Q: What is the target, and how does the starting design sit on it?

Target, a metal-sulfur cluster assembly factor: MSTLSLPSEAEVREALKTVYDPEIGINIVDLGLIYDVEVQEAGLVDINMTLTTPGCPLSHVIGEQVREALEGMPGITDVKLNLVWTPSWNPTMMSEDAKMELGMDQY

Starting antibody Fv: VH: QVQLQQSAAELARPGASVKMSCKASGYSPTALYIHWIKQRPGQGLEWIGYIIIDYGITEYNQKFRDKTTLTADKSSSTAYMQLSSLTSEDSAVYYCARRDPVLHLLEYWGQGTLVTVSA VL: QAVVTQESALTTSPGETVTLTCRSSTGAITDLHQPNWVQEKPDHLFTGLIGGHGFRAPGVPARFSGSLIGDKAALTITGAQTEDEAIYFCALWYGDHWVFGGGTKLTVL

The two are predicted to dock like this:
């Protein structure tokens, strides 16, 4: 029961719900931007994520907020953020709550 | 739903400048990306650039970088485009269009502002 | 310096299926180009119909669909109607700018 209690992937995803896409105003988890989360033994969190649009001028803001949200968690030592484009994002990747908020629940 | 109302037609002389507006109205849960598009008769559509009203961030087509200046007033949800050093090549209809960042679509277009440059 | 190419004109009849195409000079069109289909009706009435990934804007009739076919983007009108007579522009996103095609004039006779 020492200082090596690492967060689960679910706990990491919950923390990432505090990070909002500045164009859409929905958190990046409910938008479906987080493709993979891996919490490694040494406290490295390895994240594959995407953006809704390639060339987004606010992408660095999102990256900074992801790091800030996770580096404050107990046991995390580093965050590796990988920006990926395959598969490309589309609106069907959003949670049902996000679709309803944006009036897109038919997609 | 966002609606876009553009300012009235402009008649100007060569060498002058004009500044037109595009007022967004209605509720938008997402950032207001306002794109500007030029249409000359018989020439199709040319993309000029965009401004994000909420943040004042701009991007320009390099062809228009020395010709155009995009600004915004966040409090009134209004985007502006200034055309400088006017020539007859600038005579066109200029549209603003709101990009939906979820659909990736230039969905709503203003009615256009006609600019006529004549000596 | 990409060039986006469309058919200059197409003619169809009411009830027929017609497909408009869009090509990029840089190679195959992918979903990252976010192909847009924009309709121009008289007098300069512009409406975006189909956005990235082929999604229809709310209120756009179901007869309009967007897809990728081979290296091209395509707009298919299944069961064309006389009110579909318009100019249709393709626009492609190249990461930081849009390029419009020359537009296809669709005539419905």
């Amino acid at each position: 029961m020492s200082t090596l209690s690492l967060p689960s992937e679910a706990e990491v995803r919950e923390a990432l719900k505090t990070v909002y896409d500045p164009e859409i105003g929905i958190n990046i988890v409910d938008l479906g931007l987080i493709y993979d989360v891996e919490v490694q033994e040494a406290g490295l969190v390895d994240i594959n994520m995407t953006l809704t649009t390639p060339g987004c001028p606010l992408s660095h803001v999102i990256g900074e907020q992801v790091r800030e949200a996770l580096e404050g968690m107990p046991g995390i030592t580093d965050v590796k953020l990988n920006l990926v484009w395959t598969p490309s994002w589309n609106p069907t990747m959003m949670s049902e709550d996000a679709k309803m908020e944006l009036g897109m629940d038919q997609y | 739903q966002v609606q876009l109302q553009q300012s009235a037609a402009e008649l100007a002389r060569p060498g002058a400048s004009v500044k037109m507006s595009c007022k967004a109205s209605g509720y938008s849960p997402t950032a207001l990306y306002i794109h500007w598009i030029k249409q000359r008769p018989g020439q199709g559509l040319e993309w000029i650039g965009y401004i994000i009203i909420d943040y004042g961030i701009t991007e320009y087509n390099q062809k228009f970088r020395d010709k155009t200046t995009l600004t915004a007033d966040k409090s009134s949800s209004t985007a502006y485009m200034q055309l400088s050093s006017l020539t007859s090549e600038d005579s066109a209809v200029y549209y603003c269009a709101r990009r939906d960042p979820v659909l990736h679509l230039l969905e709503y277009w203003g009615q256009g502002t006609l600019v006529t440059v004549s000596a | 310096q990409a060039v986006v190419t469309q058919e200059s004109a197409l003619t169809t009849s009411p009830g027929e299926t017609v497909t408009l195409t869009c090509r990029s000079s840089t190679g195959a069109i992918t979903d990252l180009h976010q192909p847009n289909w924009v309709q121009e009706k008289p007098d300069h009435l512009f409406t975006g119909l189909i956005g990235g990934h082929g999604f229809r804007a709310p209120g756009v009739p179901a007869r309009f669909s967007g897809s990728l076919i081979g290296d091209k983007a395509a707009l298919t009108i299944t069961g064309a109607q006389t009110e579909d007579e318009a100019i249709y522009f393709c626009a492609l996103w190249y990461g930081d700018h849009w390029v419009f095609g020359g537009g296809t004039k669709l005539t419905v006779l």

A: Every structure and outcome here is a prediction, with no binding measurements behind it. Numbering runs sequentially along each chain, rather than by an antibody scheme.

The site is mostly loops. Heavy-chain Ala31 and Tyr33 hydrogen-bond to target Glu23, while heavy-chain Tyr55 bonds to the backbone of target Pro22. Heavy-chain Ile57 covers target Pro57 and Leu58, and CDR-H3 lies across target Ile24, Pro91 and Met104. The light chain meets target Pro54, Trp85, Ser88 to Thr92, and Tyr107. Each variant is built on the incumbent, the best design so far, and compared with it.

Q: What does heavy-chain Pro101Val do in CDR-H3?

A: It is predicted to be helpful, and becomes the incumbent. Proline rests against target Ile24, whereas valine only grazes that area, and heavy-chain hydrogen bonds to target Thr52 and Thr53 disappear. The contacts don't explain the gain; removing proline's backbone constraint may let the loop settle better.

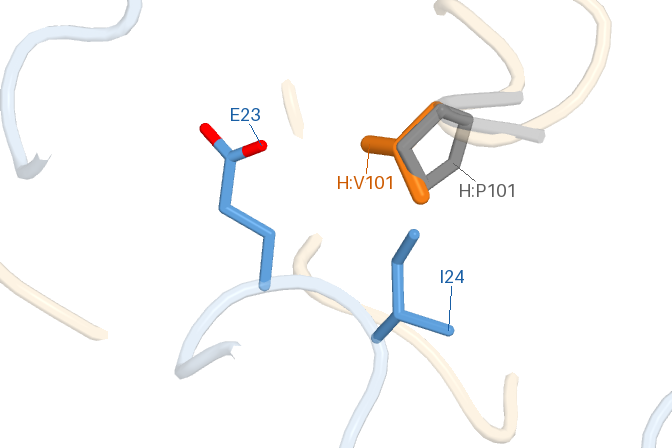
Heavy-chain Pro101Val near target Glu23 and Ile24, with the old side chain gray, the new one orange and target residues blue. Only one of the repeated predictions is pictured each time, with dashes for its possible hydrogen bonds; the text follows the consensus of the predictions, so the two can differ.

Q: And heavy-chain Ile57Pro, in CDR-H2?

A: Computed binding goes down. Isoleucine covers target Pro57 and Leu58, but proline merely brushes Leu58. Its compact ring probably cannot reach across this hydrophobic patch.

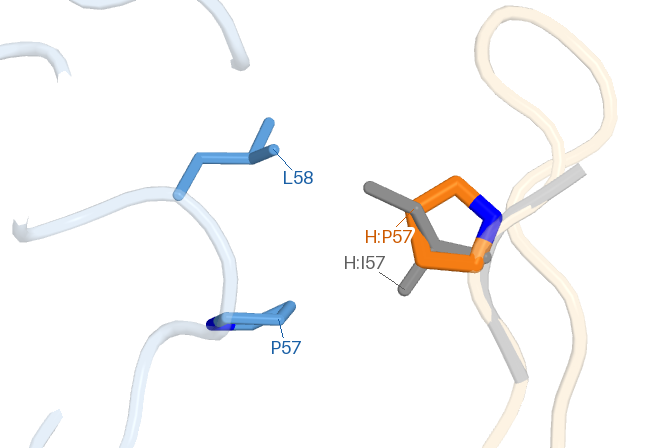
Heavy-chain Ile57Pro with target Pro57 and Leu58.

Q: How does heavy-chain Tyr33Arg fare in CDR-H1?

A: It ranks about level, so the incumbent stays. Tyrosine hydrogen-bonds to target Glu23 and leans against it; arginine forms a salt bridge instead. Exposed charge pairs compete with water, which may be why this brings no advantage.

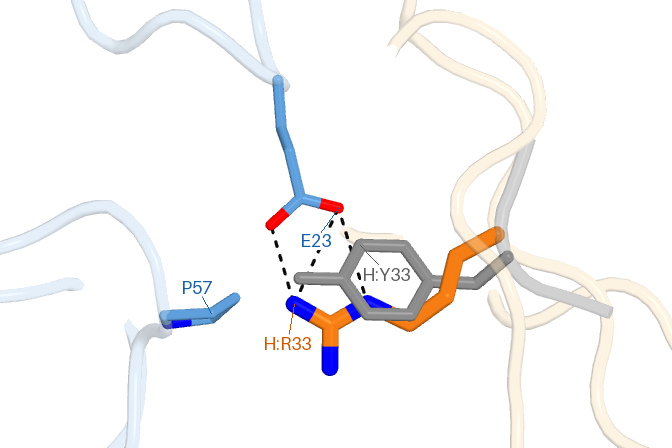
Heavy-chain Tyr33Arg with target Glu23 and Pro57.

Q: What about heavy-chain Ala31Lys + Tyr33His, both in CDR-H1?

A: The pair is predicted to be harmless, but is not kept. Lysine preserves alanine's backbone hydrogen bond to target Glu23, a link that needs no particular side chain. The smaller histidine still bonds to Glu23, without tyrosine's close packing.

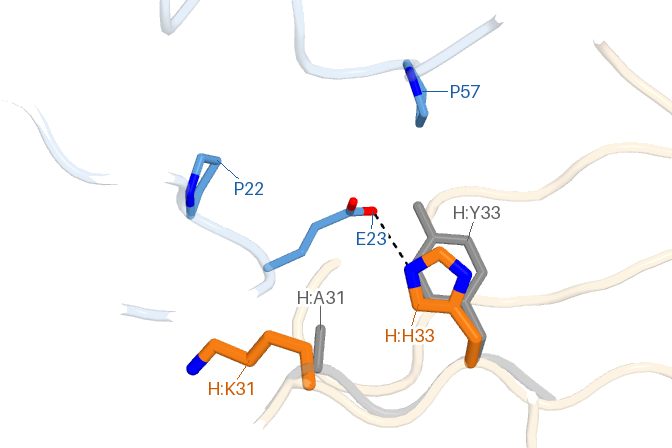
Heavy-chain Ala31Lys + Tyr33His with target Pro22, Glu23 and Pro57.

Q: What happens with heavy-chain Leu103Phe in CDR-H3?

A: This variant ranks lower. Phenylalanine keeps leucine's contacts with target Met104 and Tyr107 and adds Pro91. However, light-chain Phe55 loses target Asn90 and Pro91, and light-chain His53 loses target Ser88. The larger ring may crowd its own neighbours.

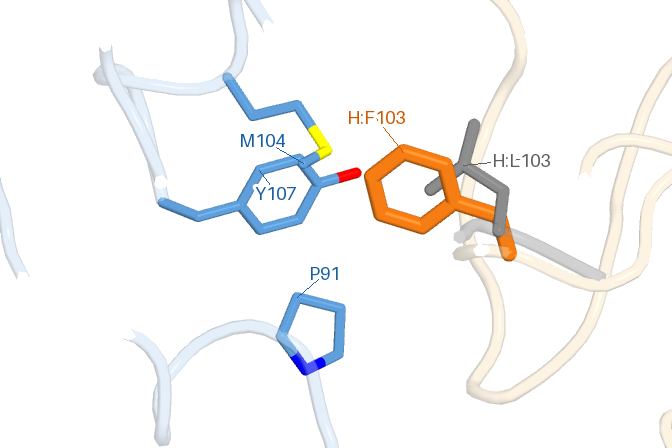
Heavy-chain Leu103Phe with target Pro91, Met104 and Tyr107.

Q: And heavy-chain Ile57Tyr?

A: The swap is predicted to be harmful. Tyrosine keeps target Pro57 but gives up Leu58. With the proline result, this suggests that isoleucine's branched shape suits the patch better than either ring.

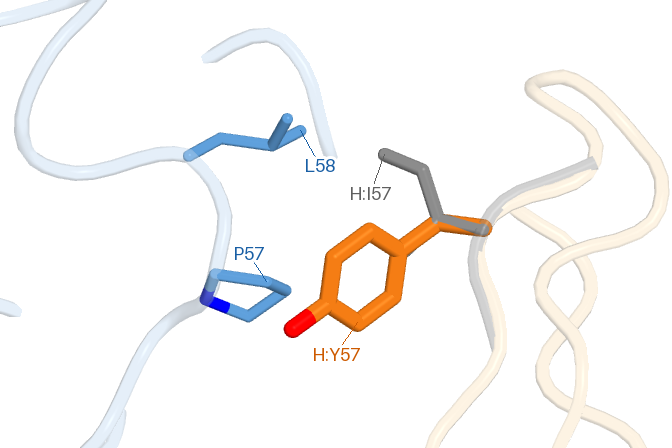
Heavy-chain Ile57Tyr with target Pro57 and Leu58.

Q: What comes of heavy-chain Thr30Gly + Ile52Lys, in CDR-H1 and CDR-H2?

A: Computed binding goes down sharply. Glycine gives up most of threonine's contact with target Ile24, and lysine skims target Pro22 where isoleucine skimmed Pro57. Heavy-chain Tyr55 loses target Pro22 and Leu58, suggesting a disturbed CDR-H2. A new salt bridge from heavy-chain Arg99 to target Glu23 does not compensate. Either swap could be responsible.

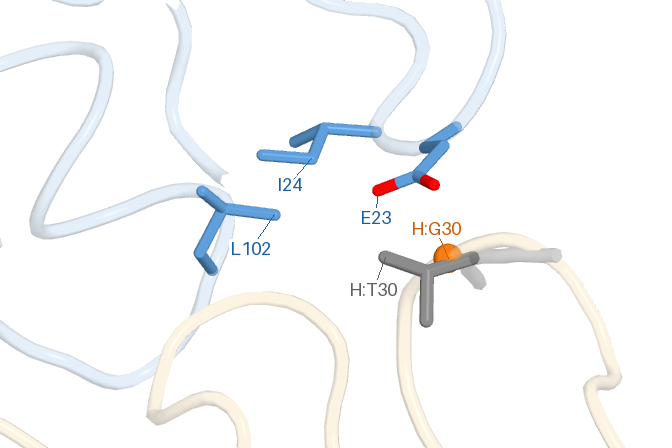
Heavy-chain Thr30Gly with target Glu23, Ile24 and Leu102.

Q: How about heavy-chain Tyr55Ser + Val102Trp, in CDR-H2 and CDR-H3?

A: It ranks far lower, and its placement on the target is too uncertain to read contacts from. Serine may be too short to replace tyrosine at target Pro22 and Leu58. Tryptophan may overfill valine's space among target Ile24, Pro91 and Met104.

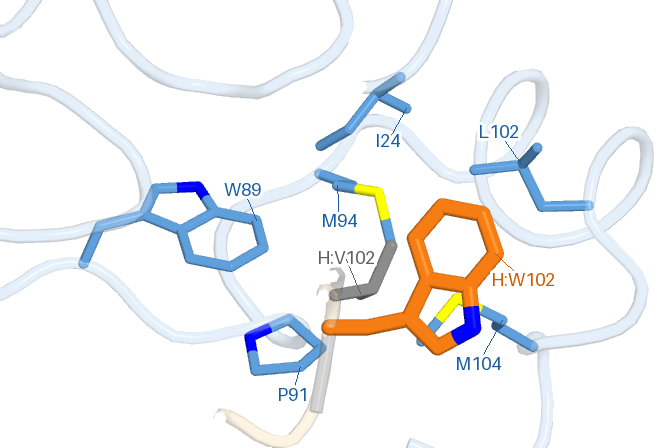
Heavy-chain Val102Trp with target Ile24, Trp89, Pro91, Met94, Leu102 and Met104.

Q: What of heavy-chain Ile52Arg + light-chain Phe55Ile, in CDR-H2 and CDR-L2?

A: Together they are predicted to be very harmful. Arginine, replacing a marginal isoleucine, touches target Glu23 and bonds to the Pro22 backbone, while heavy-chain Tyr55 loses its bond there. The new light-chain isoleucine keeps target Pro91 and Tyr107 but drops phenylalanine's Asn90 and Thr92. Competition for Pro22 and reduced coverage are both plausible causes.

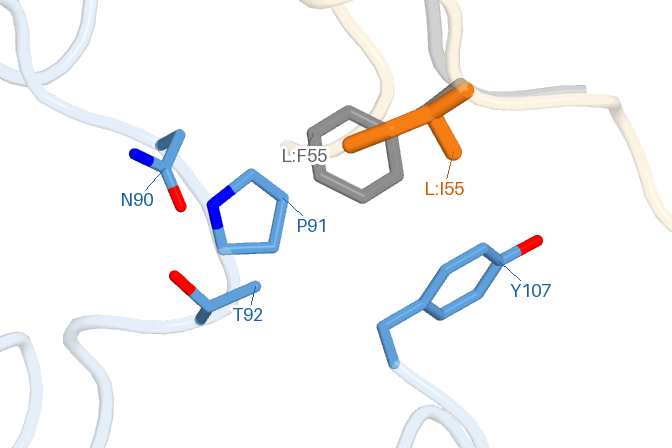
Light-chain Phe55Ile with target Asn90, Pro91, Thr92 and Tyr107.

Q: And heavy-chain Leu32Lys + Asp54Glu, in CDR-H1 and CDR-H2?

A: Computed binding hardly moves, and the incumbent stays. Neither position holds a lasting contact with the target before or after, which probably explains the tolerance.

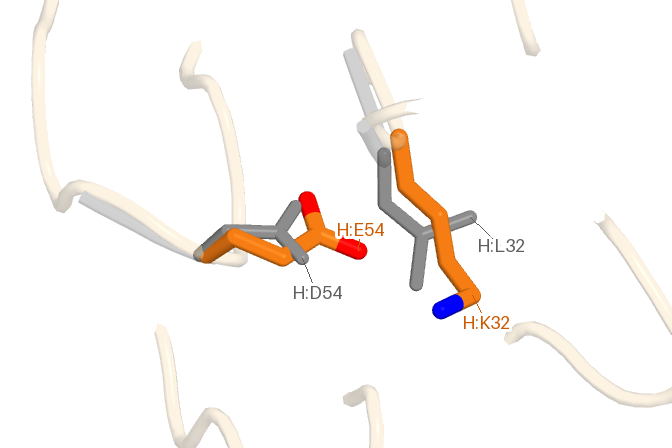
Heavy-chain Leu32Lys + Asp54Glu, with no target residue close enough to draw.

Q: Where does heavy-chain Tyr33His + Tyr50Ser rank?

A: It ranks lower. Histidine again retains the hydrogen bond to target Glu23. In CDR-H2, serine loses the faint contact that Tyr50 makes with target Pro57. Since histidine is tolerated in another pairing, suspicion falls on serine, perhaps through lost support for nearby loops, but it is never tested alone.

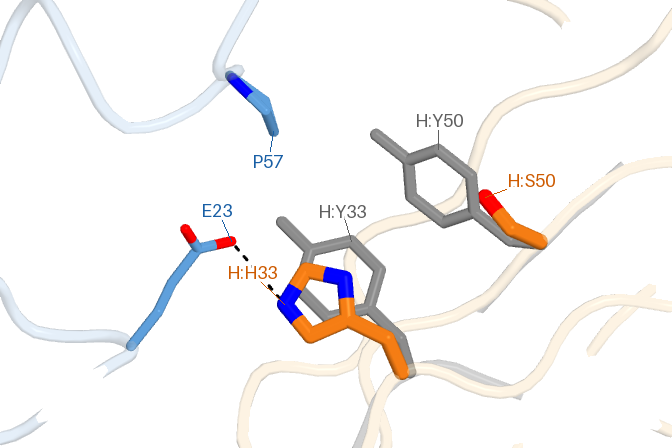
Heavy-chain Tyr33His + Tyr50Ser with target Glu23 and Pro57.

Q: What does heavy-chain Tyr55Trp + light-chain His53Ser do?

A: This pair is predicted to be harmless, though it is not carried forward. Tryptophan gives up tyrosine's hydrogen bond but spreads over target Pro22, Glu23 and Leu58. In CDR-L2, serine loses histidine's bond to the target Trp89 backbone and only brushes Trp89 and Asn90. Either both changes are mild, or broader aromatic contact offsets the losses.

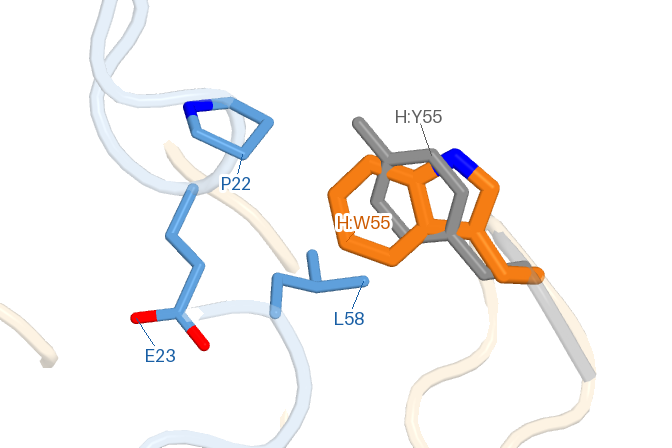
Heavy-chain Tyr55Trp with target Pro22, Glu23 and Leu58.

Q: And heavy-chain Ala31Val + His104Asn, in CDR-H1 and CDR-H3?

A: Computed binding goes up, making this the incumbent. Valine keeps alanine's backbone bond and contact with target Glu23. Asparagine stays against target Thr53 without histidine's hydrogen bond. Elsewhere, heavy-chain Pro29, Tyr55 and Val102 pick up target Leu102, Pro22 and Met94 respectively, although the light chain sheds some contact. The heavy chain may seat more snugly, but neither swap can take the credit alone.

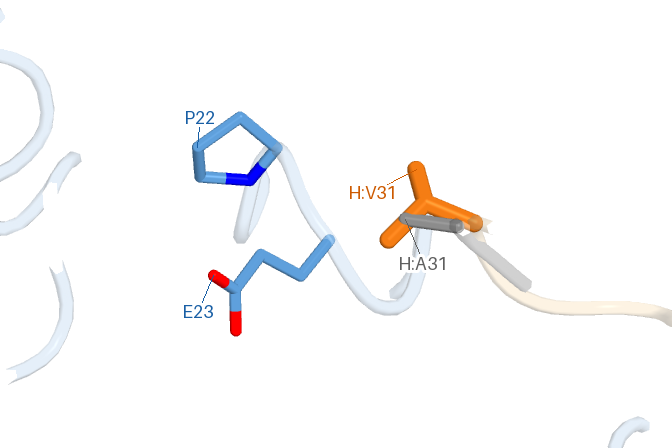
Heavy-chain Ala31Val with target Pro22 and Glu23.

Q: How does heavy-chain Tyr55Gln + Leu103Ile compare?

A: It ranks lower. Glutamine makes no lasting contact where tyrosine holds target Pro22 and Leu58. Isoleucine only skirts target Pro91 and Met104, whereas leucine lies against Met104 and Tyr107. Thinner hydrophobic contact at either position could explain the drop.

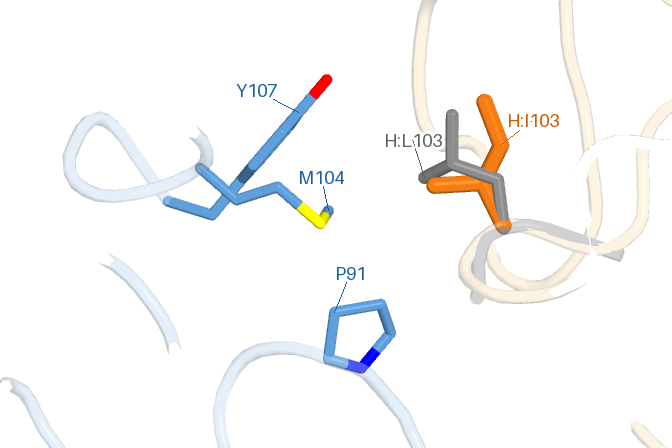
Heavy-chain Leu103Ile with target Pro91, Met104 and Tyr107.

Q: What about light-chain Pro58Val in CDR-L2?

A: Computed binding is essentially unchanged, so proline stays. Both residues sit at the fringe of target Gln106 and Tyr107, apparently too peripheral to matter much.

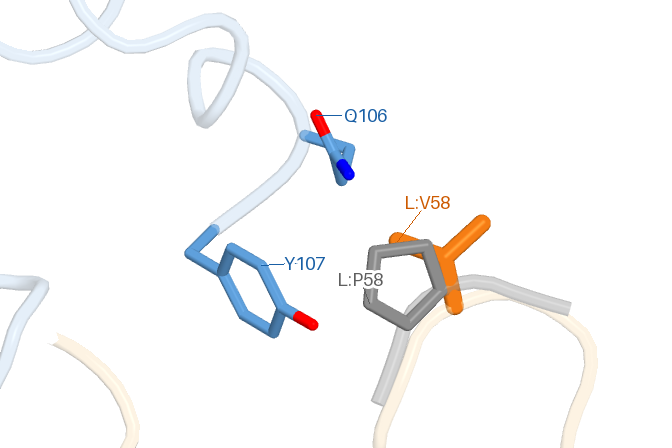
Light-chain Pro58Val with target Gln106 and Tyr107.

Q: And heavy-chain Arg99Tyr in CDR-H3?

A: It ranks about the same and is not adopted. Arginine scarcely reaches target Thr53, while tyrosine rests on it and hydrogen-bonds to it. Yet heavy-chain Val102 loses target Met94, and heavy-chain Leu103 loses target Tyr107, so gains and losses may cancel.

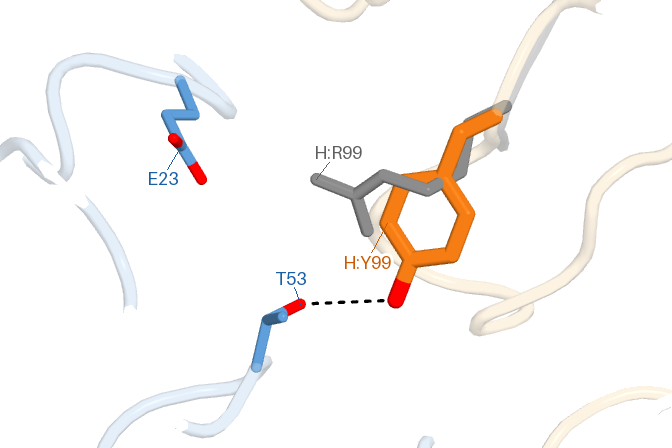
Heavy-chain Arg99Tyr with target Glu23 and Thr53.

Q: What happens with heavy-chain Val31Asn + Tyr50Trp?

A: Computed binding goes down steeply. Asparagine bonds to the target Pro22 backbone, abandoning valine's backbone link to Glu23. Tryptophan presses on target Pro57, which tyrosine only grazes. Meanwhile, heavy-chain Tyr55 loses both target Pro22 and Leu58. Either newcomer may be displacing it.

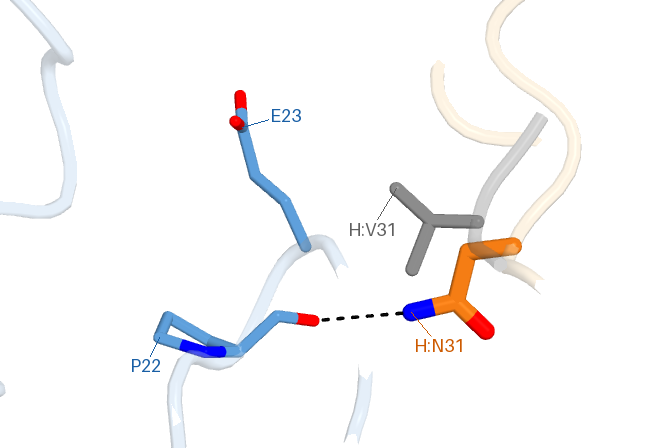
Heavy-chain Val31Asn with target Pro22 and Glu23.

Q: And heavy-chain Thr30Tyr + Tyr33Lys?

A: The combination is predicted to be harmful. The new tyrosine keeps threonine's contact with target Ile24 and adds Leu102. Lysine trades the old ring's packing and hydrogen bond at target Glu23 for a salt bridge. Light-chain His53 loses a bond to the target Thr52 backbone, but the contacts don't clearly explain the decline.

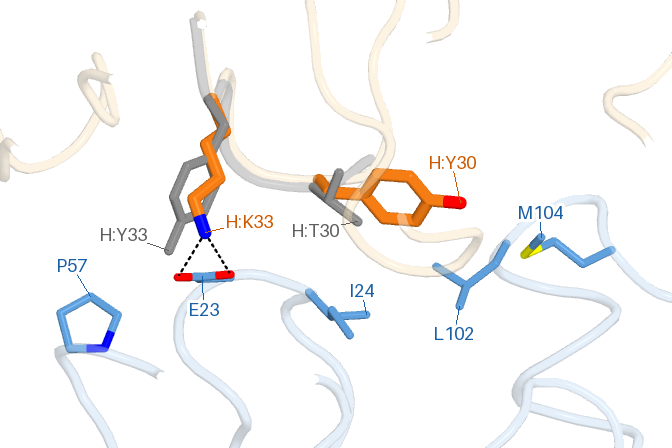
Heavy-chain Thr30Tyr + Tyr33Lys with target Glu23, Ile24, Pro57, Leu102 and Met104.

Q: Which design is best overall?

A: The one carrying heavy-chain Ala31Val + Pro101Val + His104Asn. It ranks far higher than the start, and its interface is predicted with confidence.

Final sequence: VH: QVQLQQSAAELARPGASVKMSCKASGYSPTVLYIHWIKQRPGQGLEWIGYIIIDYGITEYNQKFRDKTTLTADKSSSTAYMQLSSLTSEDSAVYYCARRDVVLNLLEYWGQGTLVTVSA VL: QAVVTQESALTTSPGETVTLTCRSSTGAITDLHQPNWVQEKPDHLFTGLIGGHGFRAPGVPARFSGSLIGDKAALTITGAQTEDEAIYFCALWYGDHWVFGGGTKLTVL

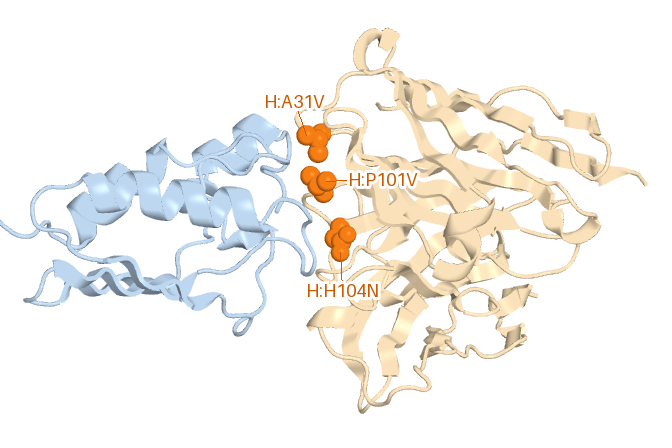
The final complex, with the target pale blue, the binder pale orange and side chains that differ from the start as orange spheres.

Q: What does this target want from a binder?

A: The predictions favor moderately sized hydrophobic side chains across target Ile24, Pro91, Met94, Met104 and Tyr107, supplied by heavy-chain Val101, Val102 and Leu103. They also favor heavy-chain Ile57 over target Pro57 and Leu58, and a large aromatic at heavy-chain 55 against target Pro22 and Leu58.

Target Glu23 takes a backbone bond from heavy-chain 31 and a hydrogen-bond donor at heavy-chain 33, where positive charge shows no predicted advantage. Heavy-chain Val31 is favored together with Asn104, which sits against target Thr53. Light-chain Phe55 covers target Asn90 to Thr92 and Tyr107, while light-chain Leu32 and Trp93, never varied, hold target Pro54.

The predictions argue against proline or tyrosine at heavy-chain 57, and proline at 101 or phenylalanine at 103 in that chain. Less certainly, because the swaps come in pairs, they discourage long positive side chains at heavy-chain 52, replacing heavy-chain Thr30 or Tyr50, and overfilling heavy-chain 102. Above all, they disfavor new contacts that come at the expense of the aromatic at heavy-chain 55.